The target is 5-formyltetrahydrofolate cyclo-ligase from Alphaproteobacteria.

Target sequence: MTNQRASLRTELLARRQAFVAGLPNSVRNLAFRVLPSPILALMPPGSRVAVYRSMGSEAPTEALLEFLDERGFKLCLPRLGRTVAEDMEFADWKPGDILVPGQLRIPQPAPQAATVTPDIVLTPMVGFDRRLNRIGHGAGYYDRAFAKLPDALRIGMAWSCQQVDLLPVEPWDVPLHMVVTEQAIISGEAA

Starting binder sequence: MPNISEYMFEWAESGLEAVRKGDKELKEDVIEFLEYYQKNFPEYLDDEDLAEIEELLEEAKNA

Structure prediction before any mutation:
Amino acid sequence: MTNQRASLRTELLARRQAFVAGLPNSVRNLAFRVLPSPILALMPPGSRVAVYRSMGSEAPTEALLEFLDERGFKLCLPRLGRTVAEDMEFADWKPGDILVPGQLRIPQPAPQAATVTPDIVLTPMVGFDRRLNRIGHGAGYYDRAFAKLPDALRIGMAWSCQQVDLLPVEPWDVPLHMVVTEQAIISGEAA
Amino acid sequence: MPNISEYMFEWAESGLEAVRKGDKELKEDVIEFLEYYQKNFPEYLDDEDLAEIEELLEEAKNA
């Protein structure tokens, strides 16, 4: 089970990287600039929205962060503790606020930024299936965060190539409510 | 399944708005983006979608 998931992560990461490398720059620059209207309809004005800062071949969020801020949403970003064992929290942040080096030297909100509870979580992933199970980088940060956020709307951000038929599922995995790709909004199928 | 036309139009229109506000580097991106969807996903685009793509292409070229 663990080796199967690790092999799948490696394959899916390589697939995402190759897919994005083959995309026209225009798709990389324009996809995901805004959230589609059906998604925005689910987000009350002034909602607290957790976003990630995209890295590498992840679905991009740079323009999206500006868009959400301009629309009056309250943003927050992941903040990791010093060790993998420490849970991820979400810290208040808006464009222009200070970012500091975090785990793996990834920029994150300063320790002084308030810890907040998001209403909506825009979620990165390595892969997802039609039931909206997801597979991430393996540390379980989002699954543990979702366990503490039962009322949050869980929206995945992904490229279409990241979809697979069926993922192996663990008891602690928390499925997404929706996934947005460059081709579709996917709301999942009943089991 | 997904109807890609509405979503891709929203992204193209966001890019075109940025061009109109002076982000001239996005002009070619908007054109290429629309042509990418026209070329690669024709089975998901009805006649009204194709007409909208042609209108947006003309607007982008003249922006």

Every structure and outcome here comes from computed predictions rather than measurements.

How does predicted binding change with the binder mutations Ile4 to Leu, Tyr7 to Leu, Ser14 to Val and Asp29 to His? It is greatly impaired, so the starting design remains the incumbent, the best so far. Binder positions 14 and 29 lose their hydrogen bonds to target Arg33 and Asn29 respectively, and position 7 no longer reaches target Ile185. The polar losses may matter, but no mutation can be singled out.

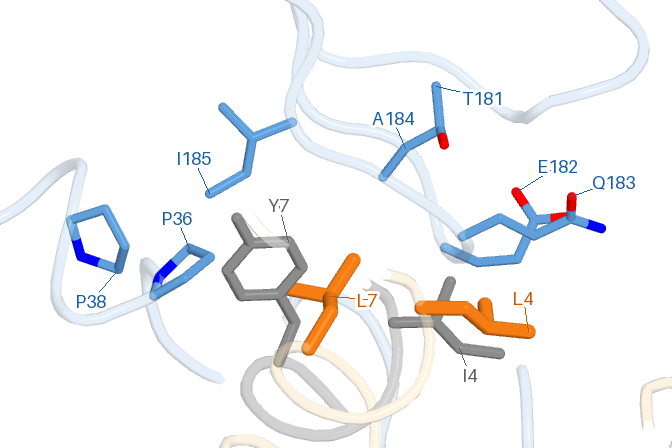
Tyr7 to Leu and Ile4 to Leu near target Pro36, Gln183 and Ile185, with old side chains gray, new ones orange and target residues blue. In every panel, a dashed line is a polar contact in that particular model; the discussion ignores those that don't recur across predictions.

Is a candidate with Ile4 to Leu, Glu32 to Asp, Phe33 to Tyr and Tyr37 to Asn better, worse or tied? Tied, in the prediction, and the incumbent stays. Tyrosine at 33 covers target Ser26, Val27 and Leu30 as phenylalanine does, suggesting that either ring suits this patch. Binder position 37 gives up its hydrogen bond to the backbone of target Glu182 with no evident net cost.

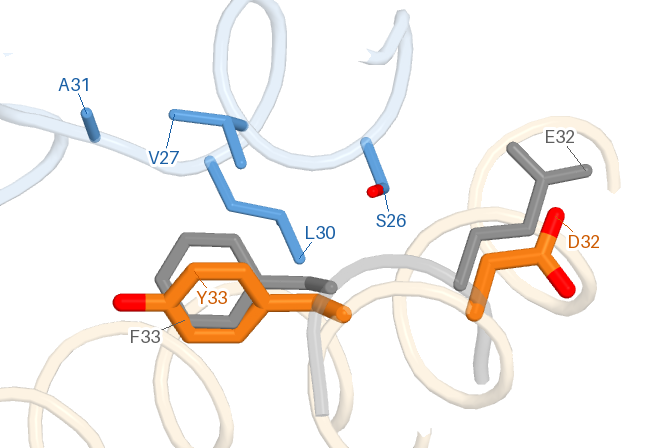
Phe33 to Tyr and Glu32 to Asp near target Ser26, Val27 and Leu30.

Do Tyr7 to Trp, Leu26 to Phe, Tyr36 to Val and Phe41 to Ile make a weaker binder? Yes, it is predicted to be far weaker. Tryptophan keeps position 7's packing partners, but binder Val36 loses the old contact with target Pro24 and Val27, and binder Ile41 that with target Gln183. Shorter side chains may fail to span these gaps, though the mutations are not separated here.

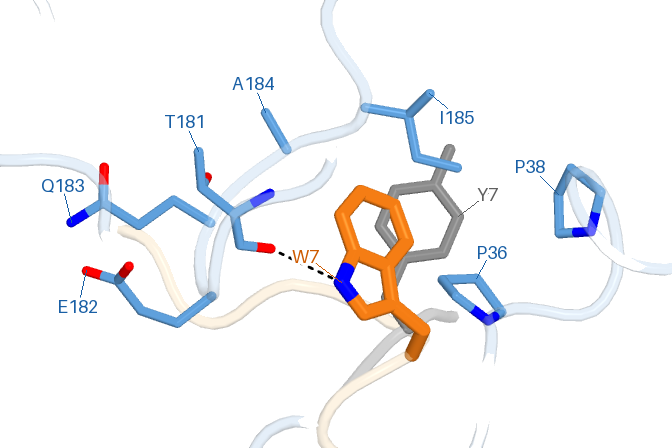
Tyr7 to Trp near target Pro36, Gln183, Ala184 and Ile185.

Does Trp11 to Tyr retain, exceed or fall short of the incumbent's predicted binding? It falls short. Tyrosine still lies against target Ala31, Phe32, Val34 and Glu182, and adds Leu30, but tryptophan's hydrogen bond to the backbone of target Val34 disappears. Packing alone seems not to make up for it.

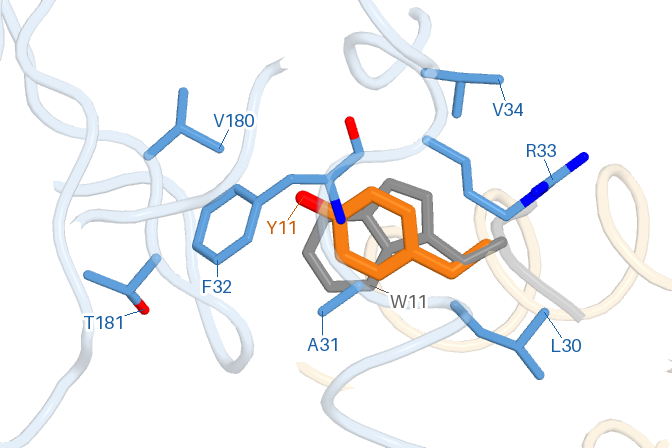
Trp11 to Tyr beside target Leu30, Ala31, Phe32 and Val34.

What does Ile4 to Val do to binding? It improves predicted binding, and this candidate becomes the incumbent. Both residues rest against target Gln183, but valine also makes a backbone-to-backbone hydrogen bond with it. Being one carbon smaller, it may let the main chains approach more closely.

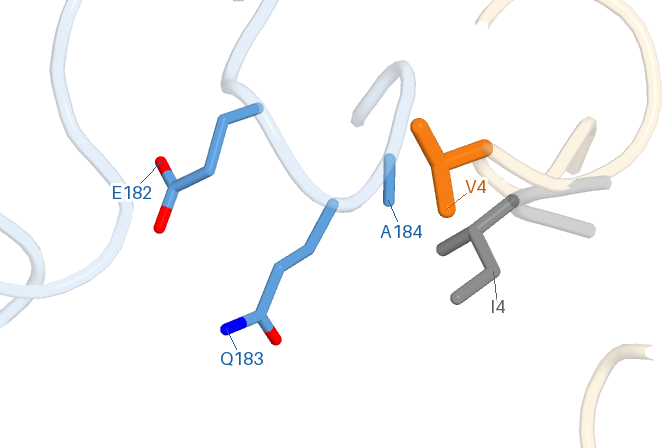
Ile4 to Val beside target Glu182, Gln183 and Ala184.

Is Ile in place of Trp11 better, worse or a tie? Trp11 to Ile is predicted to be worse. Isoleucine reaches only target Leu30 and Ala31, giving up Phe32, Val34 and Glu182, and its side chain cannot donate a hydrogen bond. The bonds from binder Tyr7 to target Ala184 and from binder Ser14 to target Arg33 also go, suggesting a disturbance along the first helix.

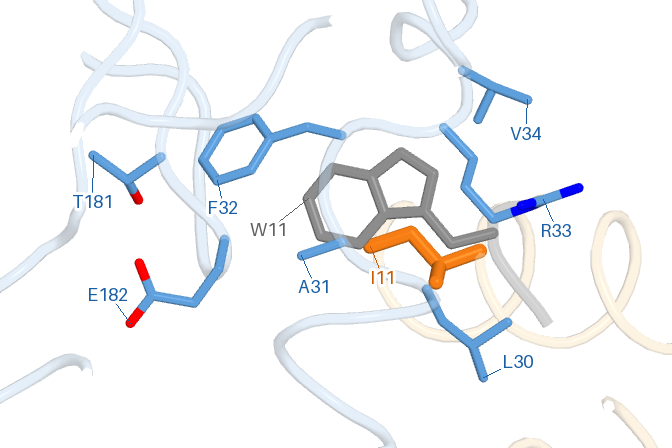
Trp11 to Ile near target Leu30, Ala31, Phe32 and Val34.

Might Tyr7 to Val weaken the binder? No, it is predicted to be far stronger, and Val7 joins Val4 in the incumbent. Tyrosine contacts target Pro36, Ala184 and Ile185 and bonds to the backbone of Thr181 and Ala184, whereas valine simply sits against target Gln183 and Ala184. Nearby, however, binder Pro2 moves from target Ile185 to Gln183, and binder Asn3 and Glu6 gain hydrogen bonds to the backbone of target Gln183 and Ile185 respectively. Removing the bulky ring plausibly lets the binder's N-terminus settle along this loop.

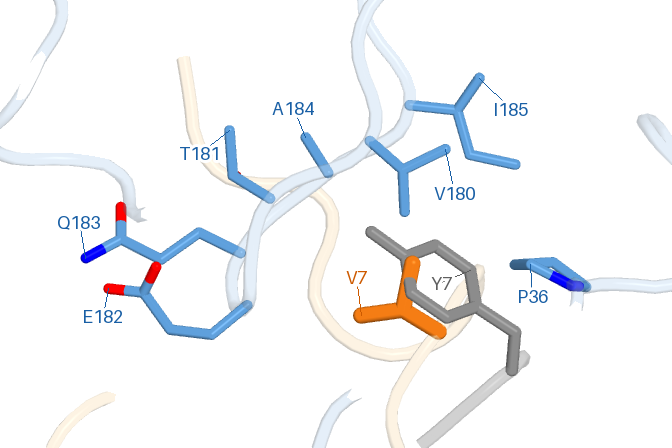
Tyr7 to Val near target Pro36, Gln183, Ala184 and Ile185.

Does Val4 to His match, surpass or trail the incumbent? It trails in predicted binding. Histidine only grazes target Gln183 and loses valine's backbone hydrogen bond, while the new contacts of binder Pro2, Asn3 and Glu6 vanish. A larger, polar ring appears ill suited to this close approach.

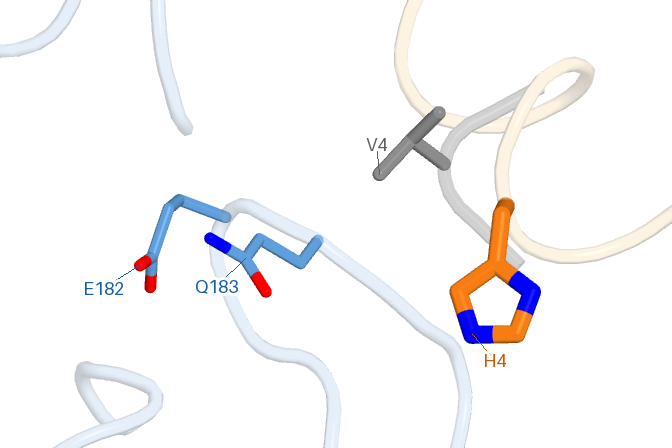
Val4 to His beside target Glu182 and Gln183.

How does binding respond to Glu10 to Asn, Trp11 to His, Glu32 to Leu and Phe41 to Asn? It is predicted to fall sharply. Binder Asn10 keeps only the backbone bond among its predecessor's contacts with target Ser37. Binder His11 bonds to the backbone of target Phe32 but leaves Val34, binder Leu32 lets go of target Pro24, and binder Asn41 loses target Gln183. With losses so widespread, the cause cannot be assigned.

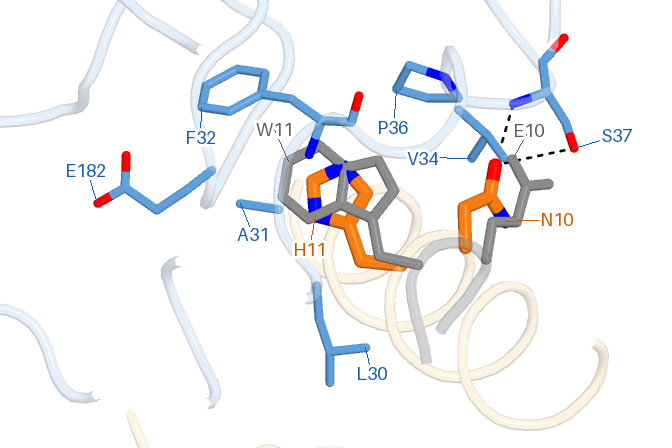
Trp11 to His and Glu10 to Asn near target Phe32, Val34, Pro36 and Ser37.

Does Phe41 to His come out better, worse or level? Far worse, by prediction. Phenylalanine in this binder loop leans on target Gln183, while histidine finds no lasting contact. Binder Pro2 also leaves that glutamine, and binder Asn3 and Val4 lose their backbone bonds to it. The hydrophobic ring may help hold it where the N-terminus can engage.

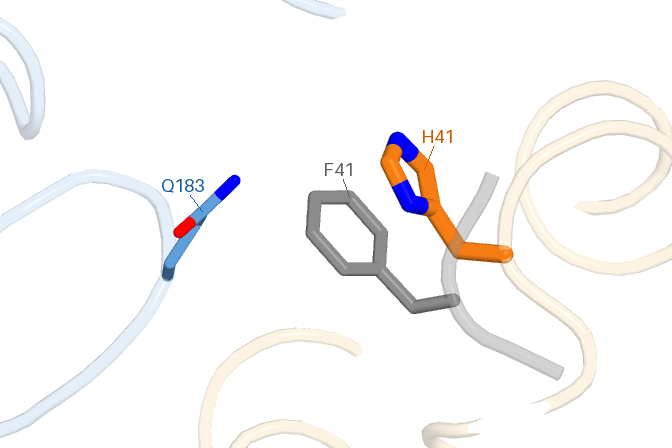
Phe41 to His near target Gln183.

Is the binder weaker with Pro2 to Thr? Yes, much weaker in the model. Threonine lies against target Ile185 instead of Gln183, and the hydrogen bonds from binder Asn3 and Glu6 are lost. Proline restricts the backbone, which may help shape this end of the binder for the target loop.

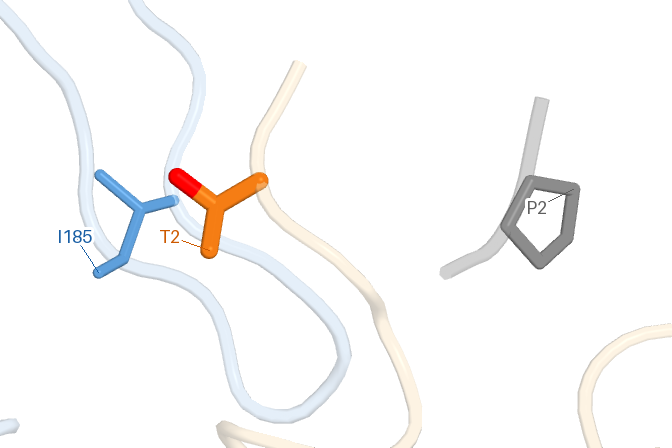
Pro2 to Thr near target Ile185, with the old binder laid onto the new pose.

Does Tyr36 to Trp retain, exceed or fall below the incumbent's binding? It is predicted to fall below. Either ring contacts target Pro24 and Val27, so the local contacts do not explain the result. Binder residues 2 to 4 lose interactions with target Gln183, which may reflect a shift in the overall fit.

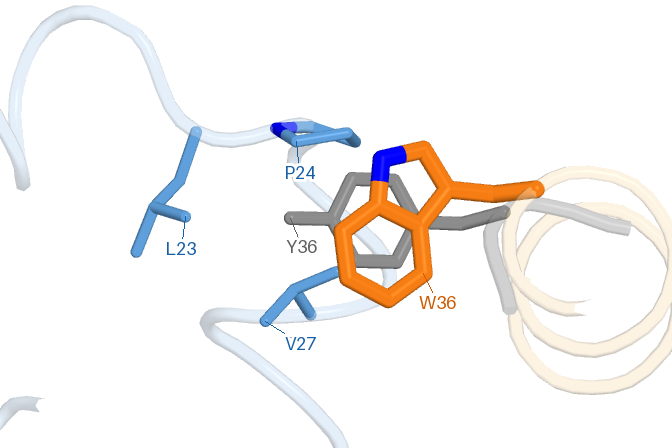
Tyr36 to Trp beside target Leu23, Pro24 and Val27.

What is the effect of Phe33 to Glu? Predicted binding is severely impaired. Glutamate hydrogen-bonds to target Ser26 and still meets Leu30, but no longer covers Val27. Putting a charge in place of a ring on this largely hydrophobic patch probably costs more than the bond returns. The N-terminal backbone bonds to target Gln183 are lost as well.

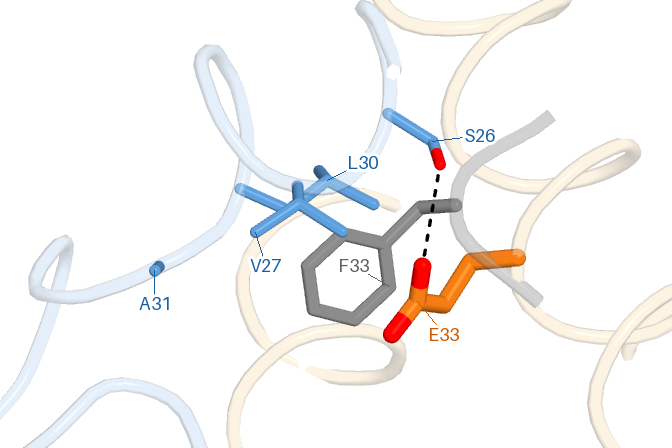
Phe33 to Glu beside target Ser26, Val27 and Leu30.

Would Trp11 to Ser count as better, worse or a tie? A predicted tie, so the incumbent keeps tryptophan. Serine gives up the ring's broad packing but hydrogen-bonds to the backbone of target Leu30 and Ala31. Since the earlier tyrosine and isoleucine lack any such bond, a link to the target backbone may matter more here than bulk.

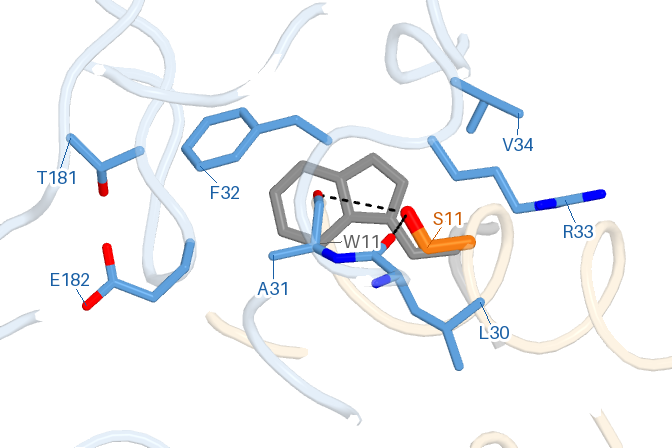
Trp11 to Ser near target Leu30, Ala31 and Val34.

Do Glu6 to Trp, Glu10 to Pro, Tyr36 to Lys and Tyr37 to Phe weaken binding? No, it is predicted to be about equivalent, and the incumbent stays. Binder position 6 trades target Ile185 for Pro38, position 10 loses its bonds to target Ser37, position 36 loses target Val27, and position 37 loses its bond to target Glu182. The N-terminal backbone bonds to target Gln183 go too, so they are not indispensable. New packing by binder Trp6, Val7 and Trp11 may compensate.

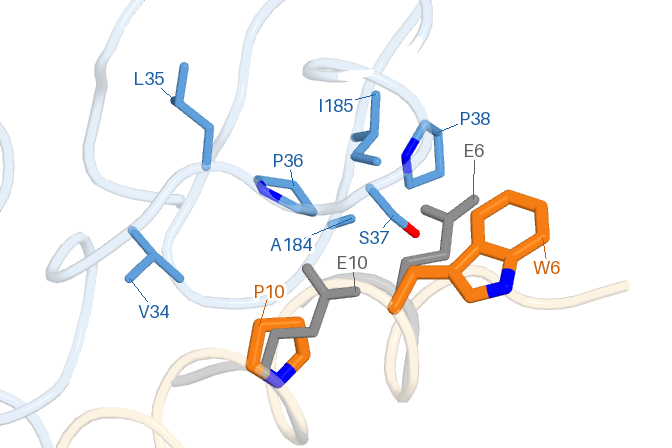
Glu10 to Pro and Glu6 to Trp near target Pro36, Ser37, Pro38 and Ile185.

Does a candidate with Asn3 to Ser, Val4 to Trp, Trp11 to Ile and Leu26 to Gln match, exceed or fall short of the incumbent? Its predicted binding falls far short. Binder positions 3 and 4 lose their backbone bonds to target Gln183, and position 11 its bond to target Val34, while position 26 stays peripheral. Isoleucine at 11, unfavorable by itself earlier, probably contributes.

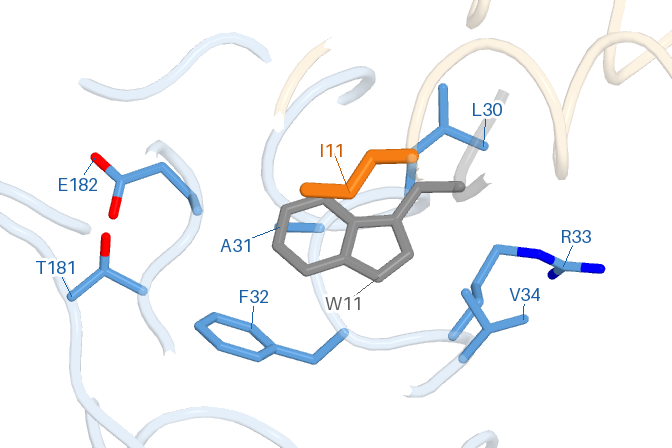
Trp11 to Ile near target Leu30, Ala31, Val34 and Glu182.

What becomes of binding with Val4 to Leu, Glu6 to Ile, Glu10 to Ala and Trp11 to Tyr? It is predicted to improve, and all four mutations enter the incumbent. Binder Ile6 and Ala10 lie against target Pro38 and Pro36 respectively, offering nonpolar surface where the glutamates bonded to target Ile185 and Ser37. Binder Tyr11 keeps tryptophan's packing partners and, unlike the earlier tyrosine, bonds to the backbone of target Thr181. Binder Leu4 only brushes target Gln183, but the N-terminus rearranges: Met1 meets that glutamine and Pro2 forms a backbone bond with target Ile185. The gain belongs to the combination.

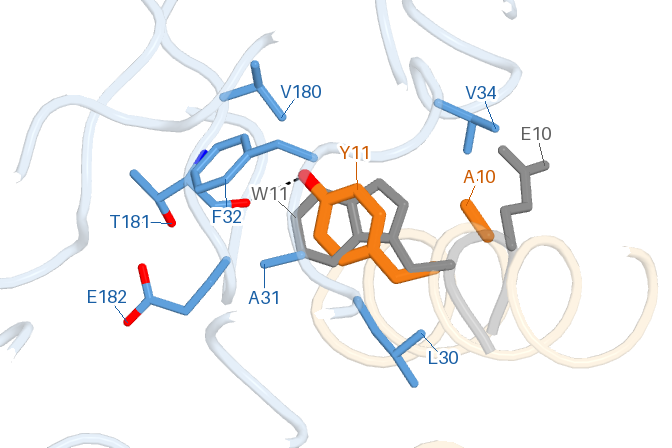
Trp11 to Tyr and Glu10 to Ala near target Phe32, Val34, Thr181 and Glu182.

Is Ser14 to Asn better, worse or tied? Tied, as computed, so serine stays. Both small polar side chains hydrogen-bond to target Arg33 and touch Val34, which suggests they do the same job.

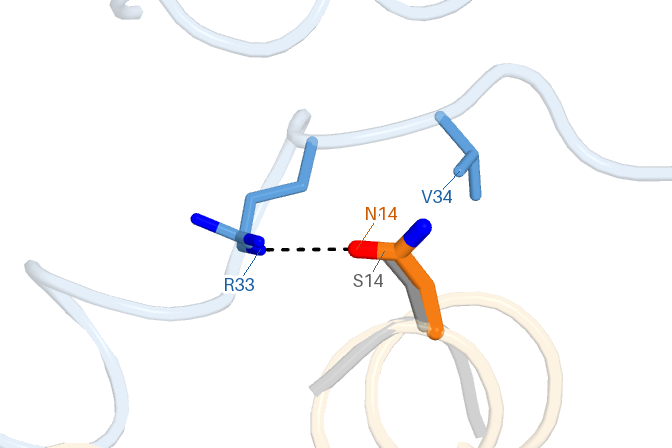
Ser14 to Asn beside target Arg33 and Val34.

The best design overall carries Ile4 to Leu, Glu6 to Ile, Tyr7 to Val, Glu10 to Ala and Trp11 to Tyr. It is predicted to bind far better than the start, with a confidently modelled interface.

Final binder sequence: MPNLSIVMFAYAESGLEAVRKGDKELKEDVIEFLEYYQKNFPEYLDDEDLAEIEELLEEAKNA

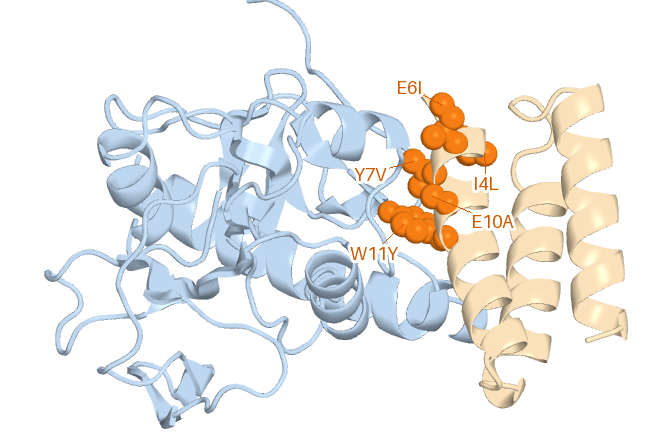
The whole final complex, with the target pale blue, the binder pale orange and side chains that differ from the start as orange spheres.

The predictions favor a binder whose N-terminus lies close enough to target Gln183 through Ile185 for backbone hydrogen bonding, helped by proline at 2 and a compact valine at 7. Position 4 suits valine, or leucine in the final combination. In that combination, nonpolar residues at 6 and 10 face target Pro38 and Pro36. Position 11 appears to want a side chain that hydrogen-bonds to the target backbone, and position 14 accepts a small polar partner for target Arg33.

Further along the binder, the predictions favor keeping an aromatic ring at 33 over target Val27 and Leu30, tyrosine at 36 against target Pro24 and Val27, and phenylalanine at 41 against target Gln183. Binder Asp29 and Tyr37 add hydrogen bonds to target Asn29 and Glu182, though neither is tested alone. The predictions argue against threonine at 2, histidine at 4 or 41, a bulky ring at 7, isoleucine at 11, glutamate at 33 and tryptophan at 36.